An aspartate on a loop of the target, a Pseudomonas GNAT family N-acetyltransferase, meets the starting nanobody through a salt bridge, hydrogen bonds and close packing. All structures and binding changes described here come from a computational model that judges predicted interfaces, and none is measured.

Target sequence: MPTFELHAAQRDDWPCLDNLLQFYLHDLSQWLPLPLGAHGLFAMQSMEPYWRAAGTLPWLIRVDGQLVGFVTQDQQRRVAGAQYNLGYLFICRGWRRQGLGRAVVKQLLERYSGPWQVLHLEANRPARLFWSQVLEQLSGQPCLGQPCEADGYPATLYLCPGLPSSSTT

Starting nanobody sequence, numbered sequentially rather than by an antibody scheme: EVQLVESGGGVVQPGGSLRLSCAASGFTFSNYAMSWVRQAPGKGPEWVSSISGGEDNTLYADSVKGRFTISRDNSKNTLYLQMNSLRPEDTALYYCAKESELTNFLEYSSQGTLVTVSS

Predicted structure:
């Protein structure tokens, strides 16, 4: 597993986040009808309302100074007991399947006590496998997804309690 | 089916006030952040303000900060925009929008409510 850093995105990084989001939307288009706009990009308005929202923390993911993806934590929670929602998680394809996604999630869950909400499309099998396994591994207990609906599509919602207390506190 | 119906637009003089309303149906309103977006004649859409599903987070474009107040009543599935100290530059068709949970994109109604600020 490569060593990585999470860098809190600043206002000057928002164009970078918008660009990374295009790649995330391309992956998502496997399961959602996402139209292209006139310039060959997925149709987007400014994401400023989301990047600026109170309690939203966008993180750039870097390996040896090289940008490899981003992750967000935010307050788009539907579960009253959730402290945080995990919004986006994107890693460039060349950096996938090296344990980086799990390590990023582990660092966030250690740094920010939950509970955490995670939501993904039911049809997104890679996400289903990732979240069901990672949340159980990190919490040390099963974290069962609940079926739900997001934007009219079948989805799965997880509420992950905080990480177990470490004996090295 | 998501439906968003705006009301409360009209003609006012500069310095005047209006209160816009948006009735929402077809989704669990309290689950979603909501926004106001406006489109002036001959211009592209401009984001105005957003409010979280829990009502605890609000955000404003710099051009309206201090003059406009967004609010919502989750028991009535209604979004509001109080517009004070209106200027001719605020003349636009105003839309309410639901934030997508999957993409965070704003989903607009097609109709909007017209606000005209002129002397």
């Amino acid at each position: 597993m490569p060593t990585f850093e999470l860098h809190a995105a600043q206002r000057d990084d928002w164009p970078c986040l918008d660009n990374l989001l295009q790649f995330y939307l391309h992956d998502l288009s496997q399961w959602l009808p996402l139209p292209l706009g006139a310039h060959g990009l997925f149709a987007m308005q400014s994401m400023e309302p989301y990047w600026r929202a109170a309690g939203t923390l966008p993180w750039l993911i870097r390996v040896d100074g090289q940008l490899v993806g981003f992750v967000t934590q935010d307050q788009q929670r539907r579960v009253a007991g959730a402290q945080y929602n995990l919004g986006y998680l994107f890693i460039c394809r060349g950096w996938r399947r090296q344990g980086l996604g799990r390590a990023v999630v582990k660092q966030l869950l250690e740094r920010y006590s939950g509970p955490w909400q995670v939501l993904h499309l039911e049809a997104n099998r890679p996400a289903r496998l990732f979240w069901s396994q990672v949340l159980e591994q990190l919490s040390g207990q099963p974290c069962l997804g609940q079926p739900c609906e997001a934007d009219g599509y079948p989805a799965t919602l997880y509420l992950c309690p905080g990480l177990p207390s470490s004996s090295t506190t | 089916e998501v439906q968003l119906v705006e009301s409360g637009g009209g003609v006012v003089q500069p310095g005047g006030s209006l209160r816009l309303s948006c009735a929402a149906s077809g989704f669990t309103f309290s689950n979603y952040a909501m926004s106001w977006v406006r489109q002036a004649p001959g211009k592209g859409p401009e984001w105005v303000s957003s409010i979280s599903g829990g009502e605890d987070n609000t955000l404003y474009a710099d051009s309206v900060k201090g003059r406009f107040t967004i609010s919502r009543d989750n028991s009535k599935n209604t979004l509001y925009l109080q517009m004070n100290s209106l200027r001719p530059e605020d003349t636009a068709l105003y839309y309410c929008a639901k934030e997508s949970e999957l993409t965070n994109f704003l989903e607009y109604s097609s109709q909007g409510t017209l606000v005209t600020v002129s002397s």

That aspartate, target Asp151, faces the binder's third hypervariable loop, which also reaches target Tyr88 and a group of leucines and methionines. Each mutant is built on and compared with the baseline, the best design so far.

The first mutant swaps binder Asn104 to Gly. The asparagine lies against target Tyr50 and Tyr88 and hydrogen bonds to the latter. The predicted classification is affinity-neutral, and the baseline stands. Glycine only grazes target Met47 and Tyr88, but new contacts may compensate: binder Asp56 forms a salt bridge with target Arg77, and binder Thr103 and Phe105 reach target Leu34 and Phe42, respectively.

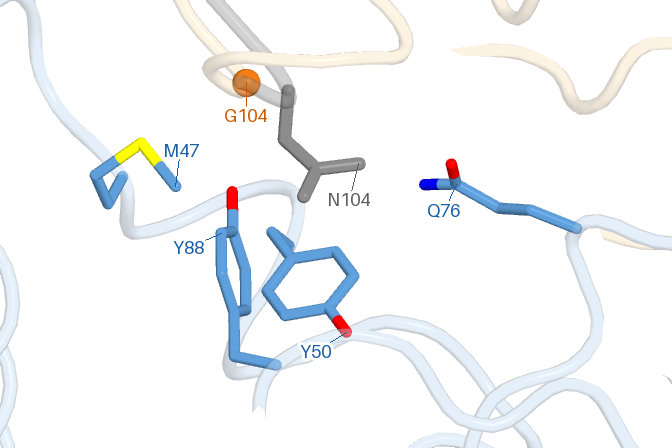
Asn104 to Gly, with the old residue in gray, the new in orange, and target Met47, Tyr50, Gln76 and Tyr88 in blue. In every panel, a dashed line is a polar contact in that particular model; some don't hold up in repeat predictions, and the text doesn't count them.

The next mutant combines Ser100 to Phe with Leu102 to Val. The serine hydrogen bonds to target Asp151, while the leucine nestles among target Leu32, Leu121, Ala150, Asp151 and Tyr153 and bonds to Asp151 through its backbone. In the model, this variant looks like a worse binder than the baseline. No reliable pose emerges. Valine may be too short for the leucine's niche, although neither swap is tested alone.

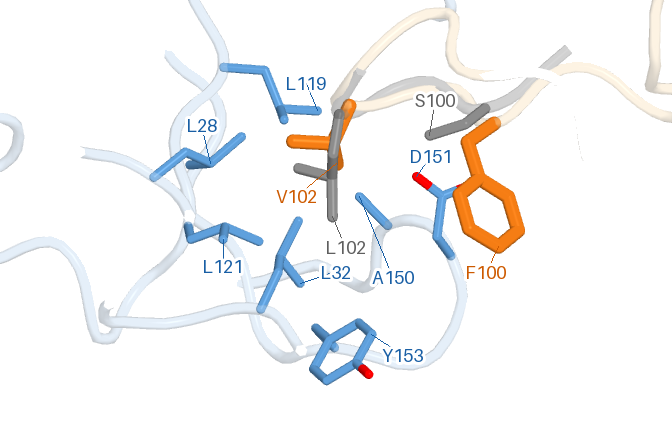
Ser100 to Phe and Leu102 to Val, with target Leu32, Leu121, Asp151 and Tyr153.

Glu99 to Asp shortens a side chain that skims target Tyr50 and Gln76, and Ser100 to Ala removes the hydroxyl from a hydrogen-bonding partner of target Asp151. With both in place, the target is predicted to be engaged far worse than by the baseline. The binder cannot be placed with confidence, so contacts do not explain the size of the loss.

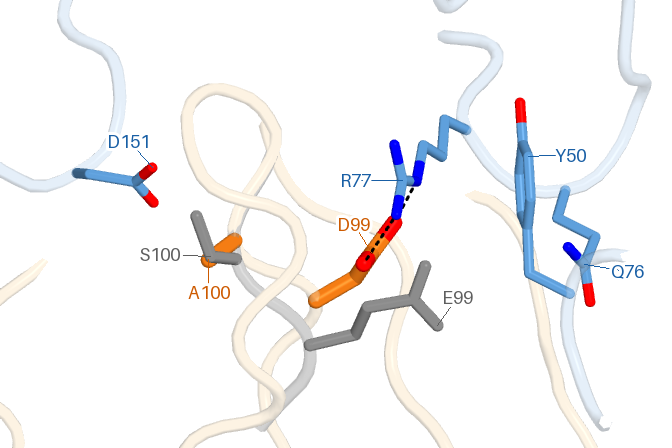
Glu99 to Asp and Ser100 to Ala, with target Tyr50, Gln76, Arg77 and Asp151.

Thr103 to Ile is paired with Phe105 to Tyr. The threonine's backbone hydrogen bonds to target Tyr88, and the phenylalanine rests on target Leu25, Met44 and Met47. The computed classification is affinity-reducing. The binding geometry is uncertain; a tyrosine hydroxyl may suit that nonpolar patch poorly, but the isoleucine could also be responsible.

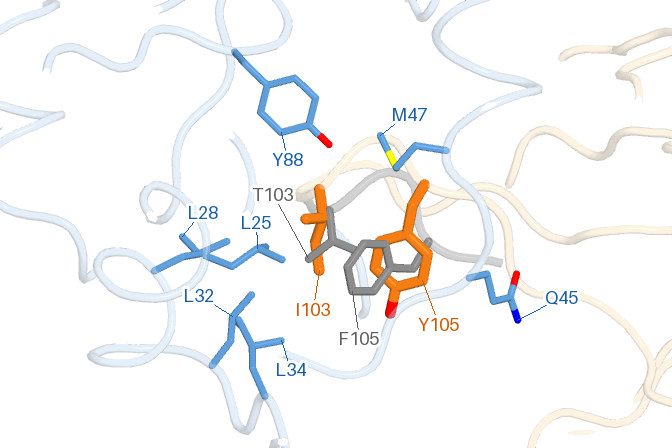
Thr103 to Ile and Phe105 to Tyr, with target Leu25, Met47 and Tyr88.

Lys98 to His and Leu102 to Asn replace the lysine that forms a salt bridge with target Asp151 and the leucine seated by target Leu121 and Tyr153. This variant is predicted to be a far worse binder than the baseline. It has no dependable pose, but losing a charge pair and putting an amide in a largely nonpolar niche are both plausible costs.

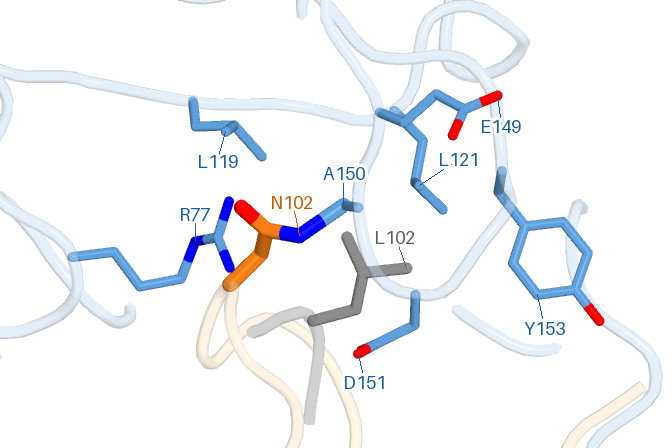
Leu102 to Asn, with target Leu121, Ala150, Asp151 and Tyr153.

Leu102 to His alters the same leucine, while Asn104 to Tyr changes the residue against target Tyr50 and Tyr88. With these swaps, modelled engagement of the target is far worse than the baseline's. The model settles on no trustworthy arrangement. A polar ring in the leucine's niche, crowding at binder position 104, or both may be the cause.

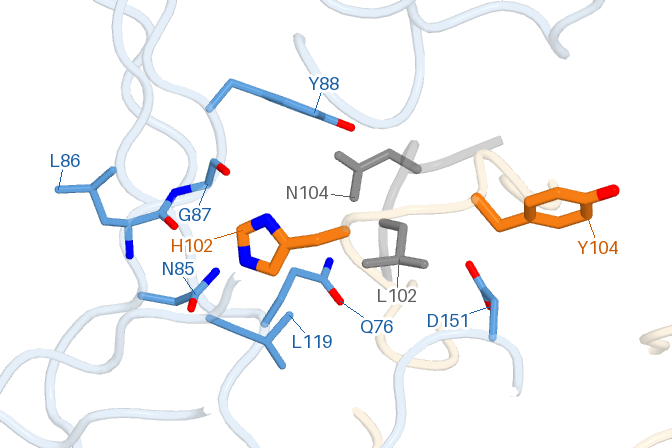
Leu102 to His and Asn104 to Tyr, with target Gln76, Tyr88, Leu119 and Asp151.

Leu102 to Ile, made alone, reshapes the side chain lying among target Leu32, Leu121, Ala150, Asp151 and Tyr153. The mutant is predicted to be affinity-neutral, so the starting design remains the baseline. Isoleucine trades target Leu32 for Leu28 and keeps the other contacts, including the backbone hydrogen bond. The niche apparently accepts either shape at this size and hydrophobicity.

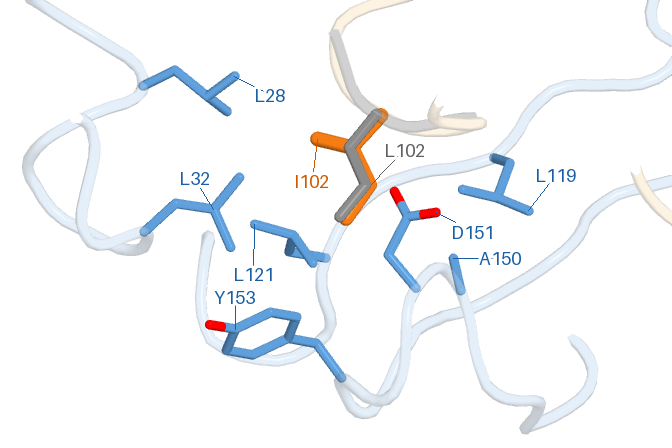
Leu102 to Ile, with target Leu28, Leu32, Leu121 and Tyr153.

Gly54 to Phe comes with Glu101 to Leu. The glycine has no lasting contact, whereas the glutamate forms a salt bridge with target Arg78 and a backbone hydrogen bond to target Asp151. In the model, this variant looks like a far better binder and becomes the baseline. Binder Phe54 lies across target Arg78, Val79 and Ala80, and binder Leu101 meets target Ala150 while keeping the backbone bond. The added nonpolar packing probably outweighs the lost salt bridge, though each swap's share is unknown.

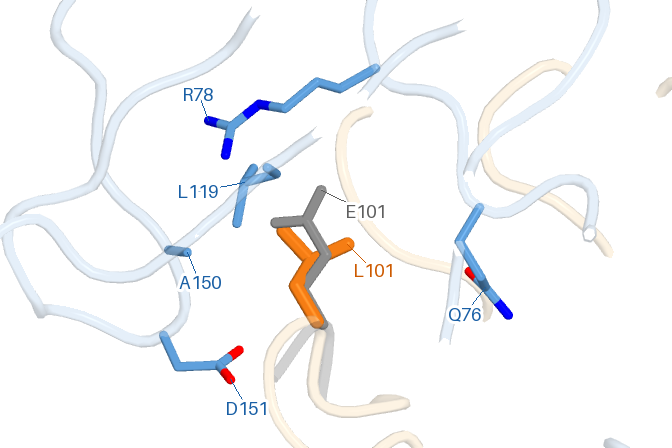
Glu101 to Leu, with target Arg78, Ala150 and Asp151.

Tyr32 to Trp and Glu99 to Trp replace residues that hydrogen bond to the target, at the Asp151 backbone and at Gln76, respectively. With both tryptophans in place, predicted engagement is worse than the baseline's. Binder Trp32 leans on target Asp151 and binder Trp99 on target Tyr50 and Gln76, but the pose shifts. Binder Phe54 leaves target Val79 and Ala80, and binder Leu106 leaves target Gln45, suggesting that the large rings fit at the expense of packing elsewhere.

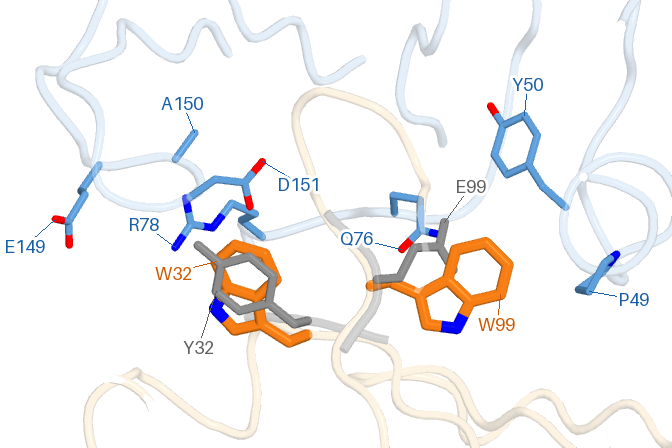
Tyr32 to Trp and Glu99 to Trp, with target Tyr50, Gln76 and Asp151.

Leu59 to Val and Phe105 to Ala both trim side chains. The leucine touches target Pro49, Arg52 and Ala53, and the phenylalanine touches target Leu25, Ala43, Met44 and Met47. The predicted classification is affinity-enhancing, and both swaps join the baseline. Valine keeps target Arg52 and Ala53, and alanine keeps only target Met44. Binder Trp47 and Asn104 gain contacts, while binder Asn57 and Tyr60 lose some. Smaller residues may let the binder settle more easily, but the contacts do not clearly explain the gain.

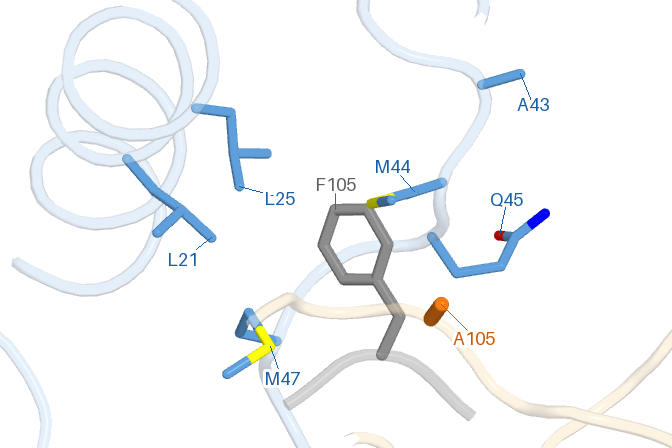
Phe105 to Ala, with target Leu25, Ala43, Met44 and Met47.

Asn104 to Gly is now made on this baseline, where the asparagine rests only on target Met47. The variant looks like a better binder in the model and is carried forward. Glycine itself makes only glancing contacts. Binder Glu99 gains a salt bridge with target Arg77, binder Leu102 meets target Tyr153, and target Arg52 exchanges packing with binder Trp47 for a backbone hydrogen bond with binder Tyr60. Flexibility may help the loop settle, and the asparagine no longer has a bond to target Tyr88 to lose, which could explain the contrast with the first mutant.

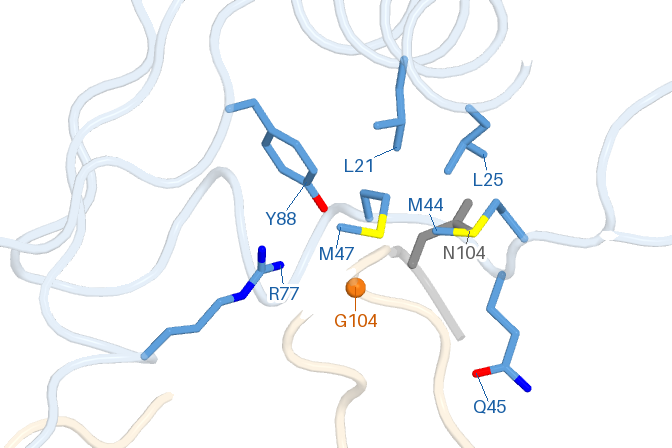
Asn104 to Gly, with target Met44, Met47, Arg77 and Tyr88.

Ser100 to Trp replaces the serine that hydrogen bonds to target Asp151. With it in place, the target is predicted to be engaged about as well as by the baseline, which is retained. The ring covers target Asp151 and Tyr153, and binder Leu101 reaches target Leu119, but binder Lys98 loses its salt bridge. New packing seems to balance lost polar contacts.

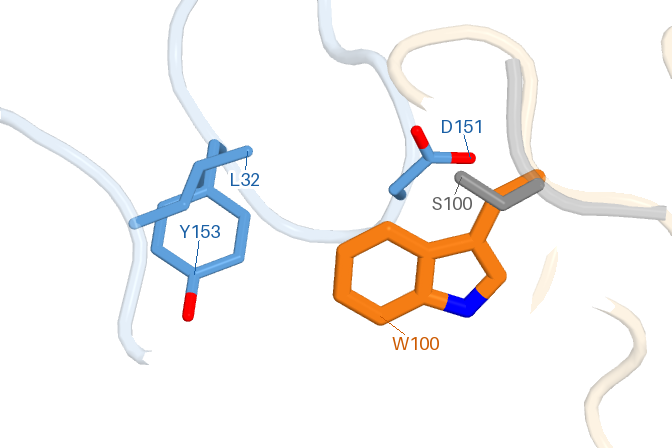
Ser100 to Trp, with target Leu32, Asp151 and Tyr153.

Lys98 to Tyr exchanges the positive charge paired with target Asp151 for an aromatic ring. The computed classification is affinity-neutral, and the swap is not kept. The tyrosine hardly reaches the aspartate, but binder Tyr32 gains a hydrogen bond to it. Together with binder Ala33 meeting target Gln76 and binder Asn57 meeting target Ala54, this may offset the loss.

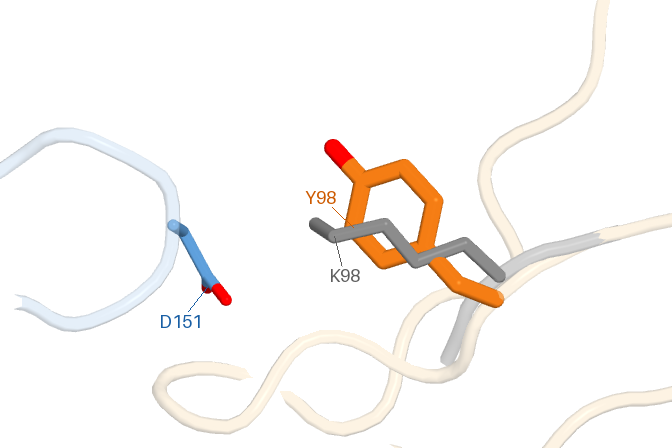
Lys98 to Tyr, with target Asp151.

Asp56 to Ile and Ser100 to Ala change residues that make a salt bridge with target Arg78 and a hydrogen bond to target Asp151, respectively. The modelled variant looks like neither a better nor a worse binder, leaving the baseline unchanged. Neither new side chain makes firm contact, but binder Glu55 takes over the salt bridge and binder Phe54 adds a backbone bond to the same arginine, probably compensating. Tolerance of alanine here casts suspicion on Glu99 to Asp in the earlier pairing, although the backgrounds differ.

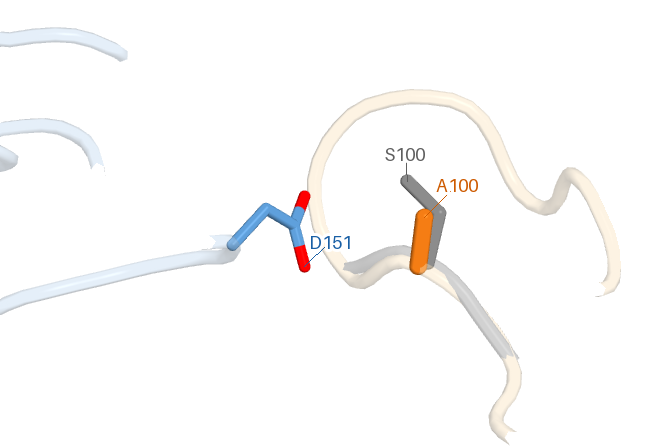
Ser100 to Ala, with target Asp151.

Ser52 to Ala accompanies Gly104 to Arg. The serine sits against target Gln76, and the glycine brushes target Met44, Met47, Arg77 and Tyr88. With these swaps, the target is expected to be engaged worse than by the baseline. The new arginine contacts target Met47, Tyr50 and Gln76, forms a salt bridge with target Asp74 and hydrogen bonds to target Tyr88. However, the alanine loses touch, and the salt bridges from binder Asp56 and Glu99 to target Arg78 and Arg77 break. These losses may outweigh the gains, including new contacts by binder Asn31 and Tyr32.

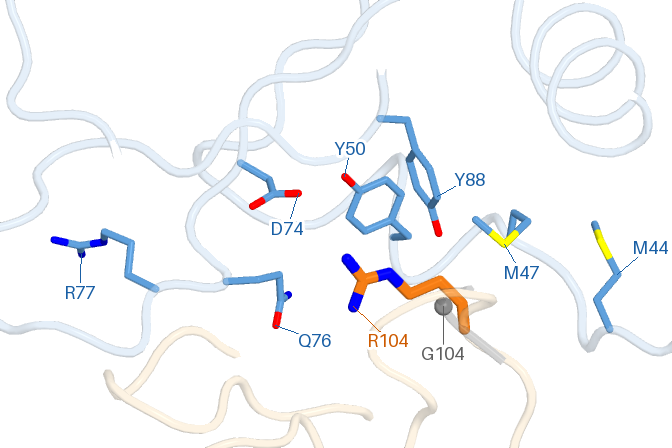
Gly104 to Arg, with target Met47, Tyr50, Asp74, Arg77 and Tyr88.

Val59 to Ile is combined with Thr103 to Asn. The valine contacts target Arg52 and Ala53, and the threonine touches target Leu25 and bonds through its backbone to target Tyr88. The predicted classification is affinity-neutral, and the baseline stands. Isoleucine trades target Arg52 for Pro49, while asparagine preserves the threonine's contacts, which likely explains why little changes.

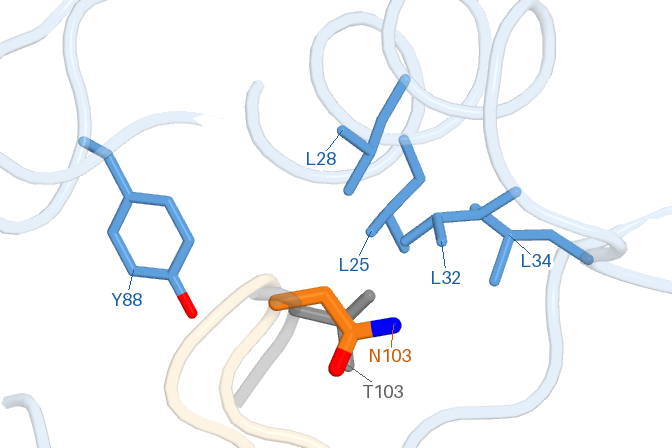
Thr103 to Asn, with target Leu25, Leu28, Leu32, Leu34 and Tyr88.

The best design carries Gly54 to Phe, Leu59 to Val, Glu101 to Leu, Asn104 to Gly and Phe105 to Ala. It is predicted to bind far better than the starting nanobody, with a confidently modelled interface.

Final sequence: EVQLVESGGGVVQPGGSLRLSCAASGFTFSNYAMSWVRQAPGKGPEWVSSISGFEDNTVYADSVKGRFTISRDNSKNTLYLQMNSLRPEDTALYYCAKESLLTGALEYSSQGTLVTVSS

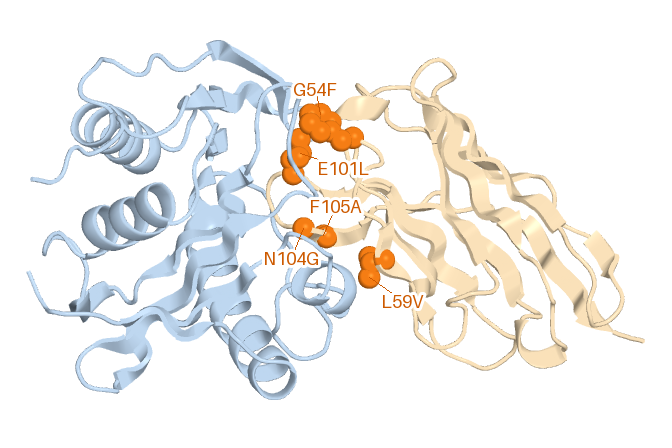
The whole final complex, with the target in pale blue, the binder in pale orange and the side chains that differ from the start as orange spheres.

Against this target, the predictions favor nonpolar packing around a polar core. Binder position 102 suits leucine or isoleucine beside target Leu121 and Tyr153, with backbone hydrogen bonds from binder positions 101 and 102 to target Asp151 and from 103 to target Tyr88. The largest gain comes jointly from an aromatic ring at binder position 54, over target Arg78 to Ala80, and a leucine at 101. Smaller residues are favored at binder positions 59 and 105 as a pair, followed by glycine at 104. Acidic binder residues at 56, 62 and 99 complement target Arg78, Arg52 and Arg77, whereas the side-chain bonds from binder Lys98 and Ser100 each appear replaceable.

The predictions disfavor mutants with a shorter or polar residue at binder position 102, paired tryptophans at 32 and 99, aspartate at 99, a bulky residue at 104, or isoleucine at 103 with tyrosine at 105. All of these warnings rest on double swaps, so the cost of each individual residue remains an inference.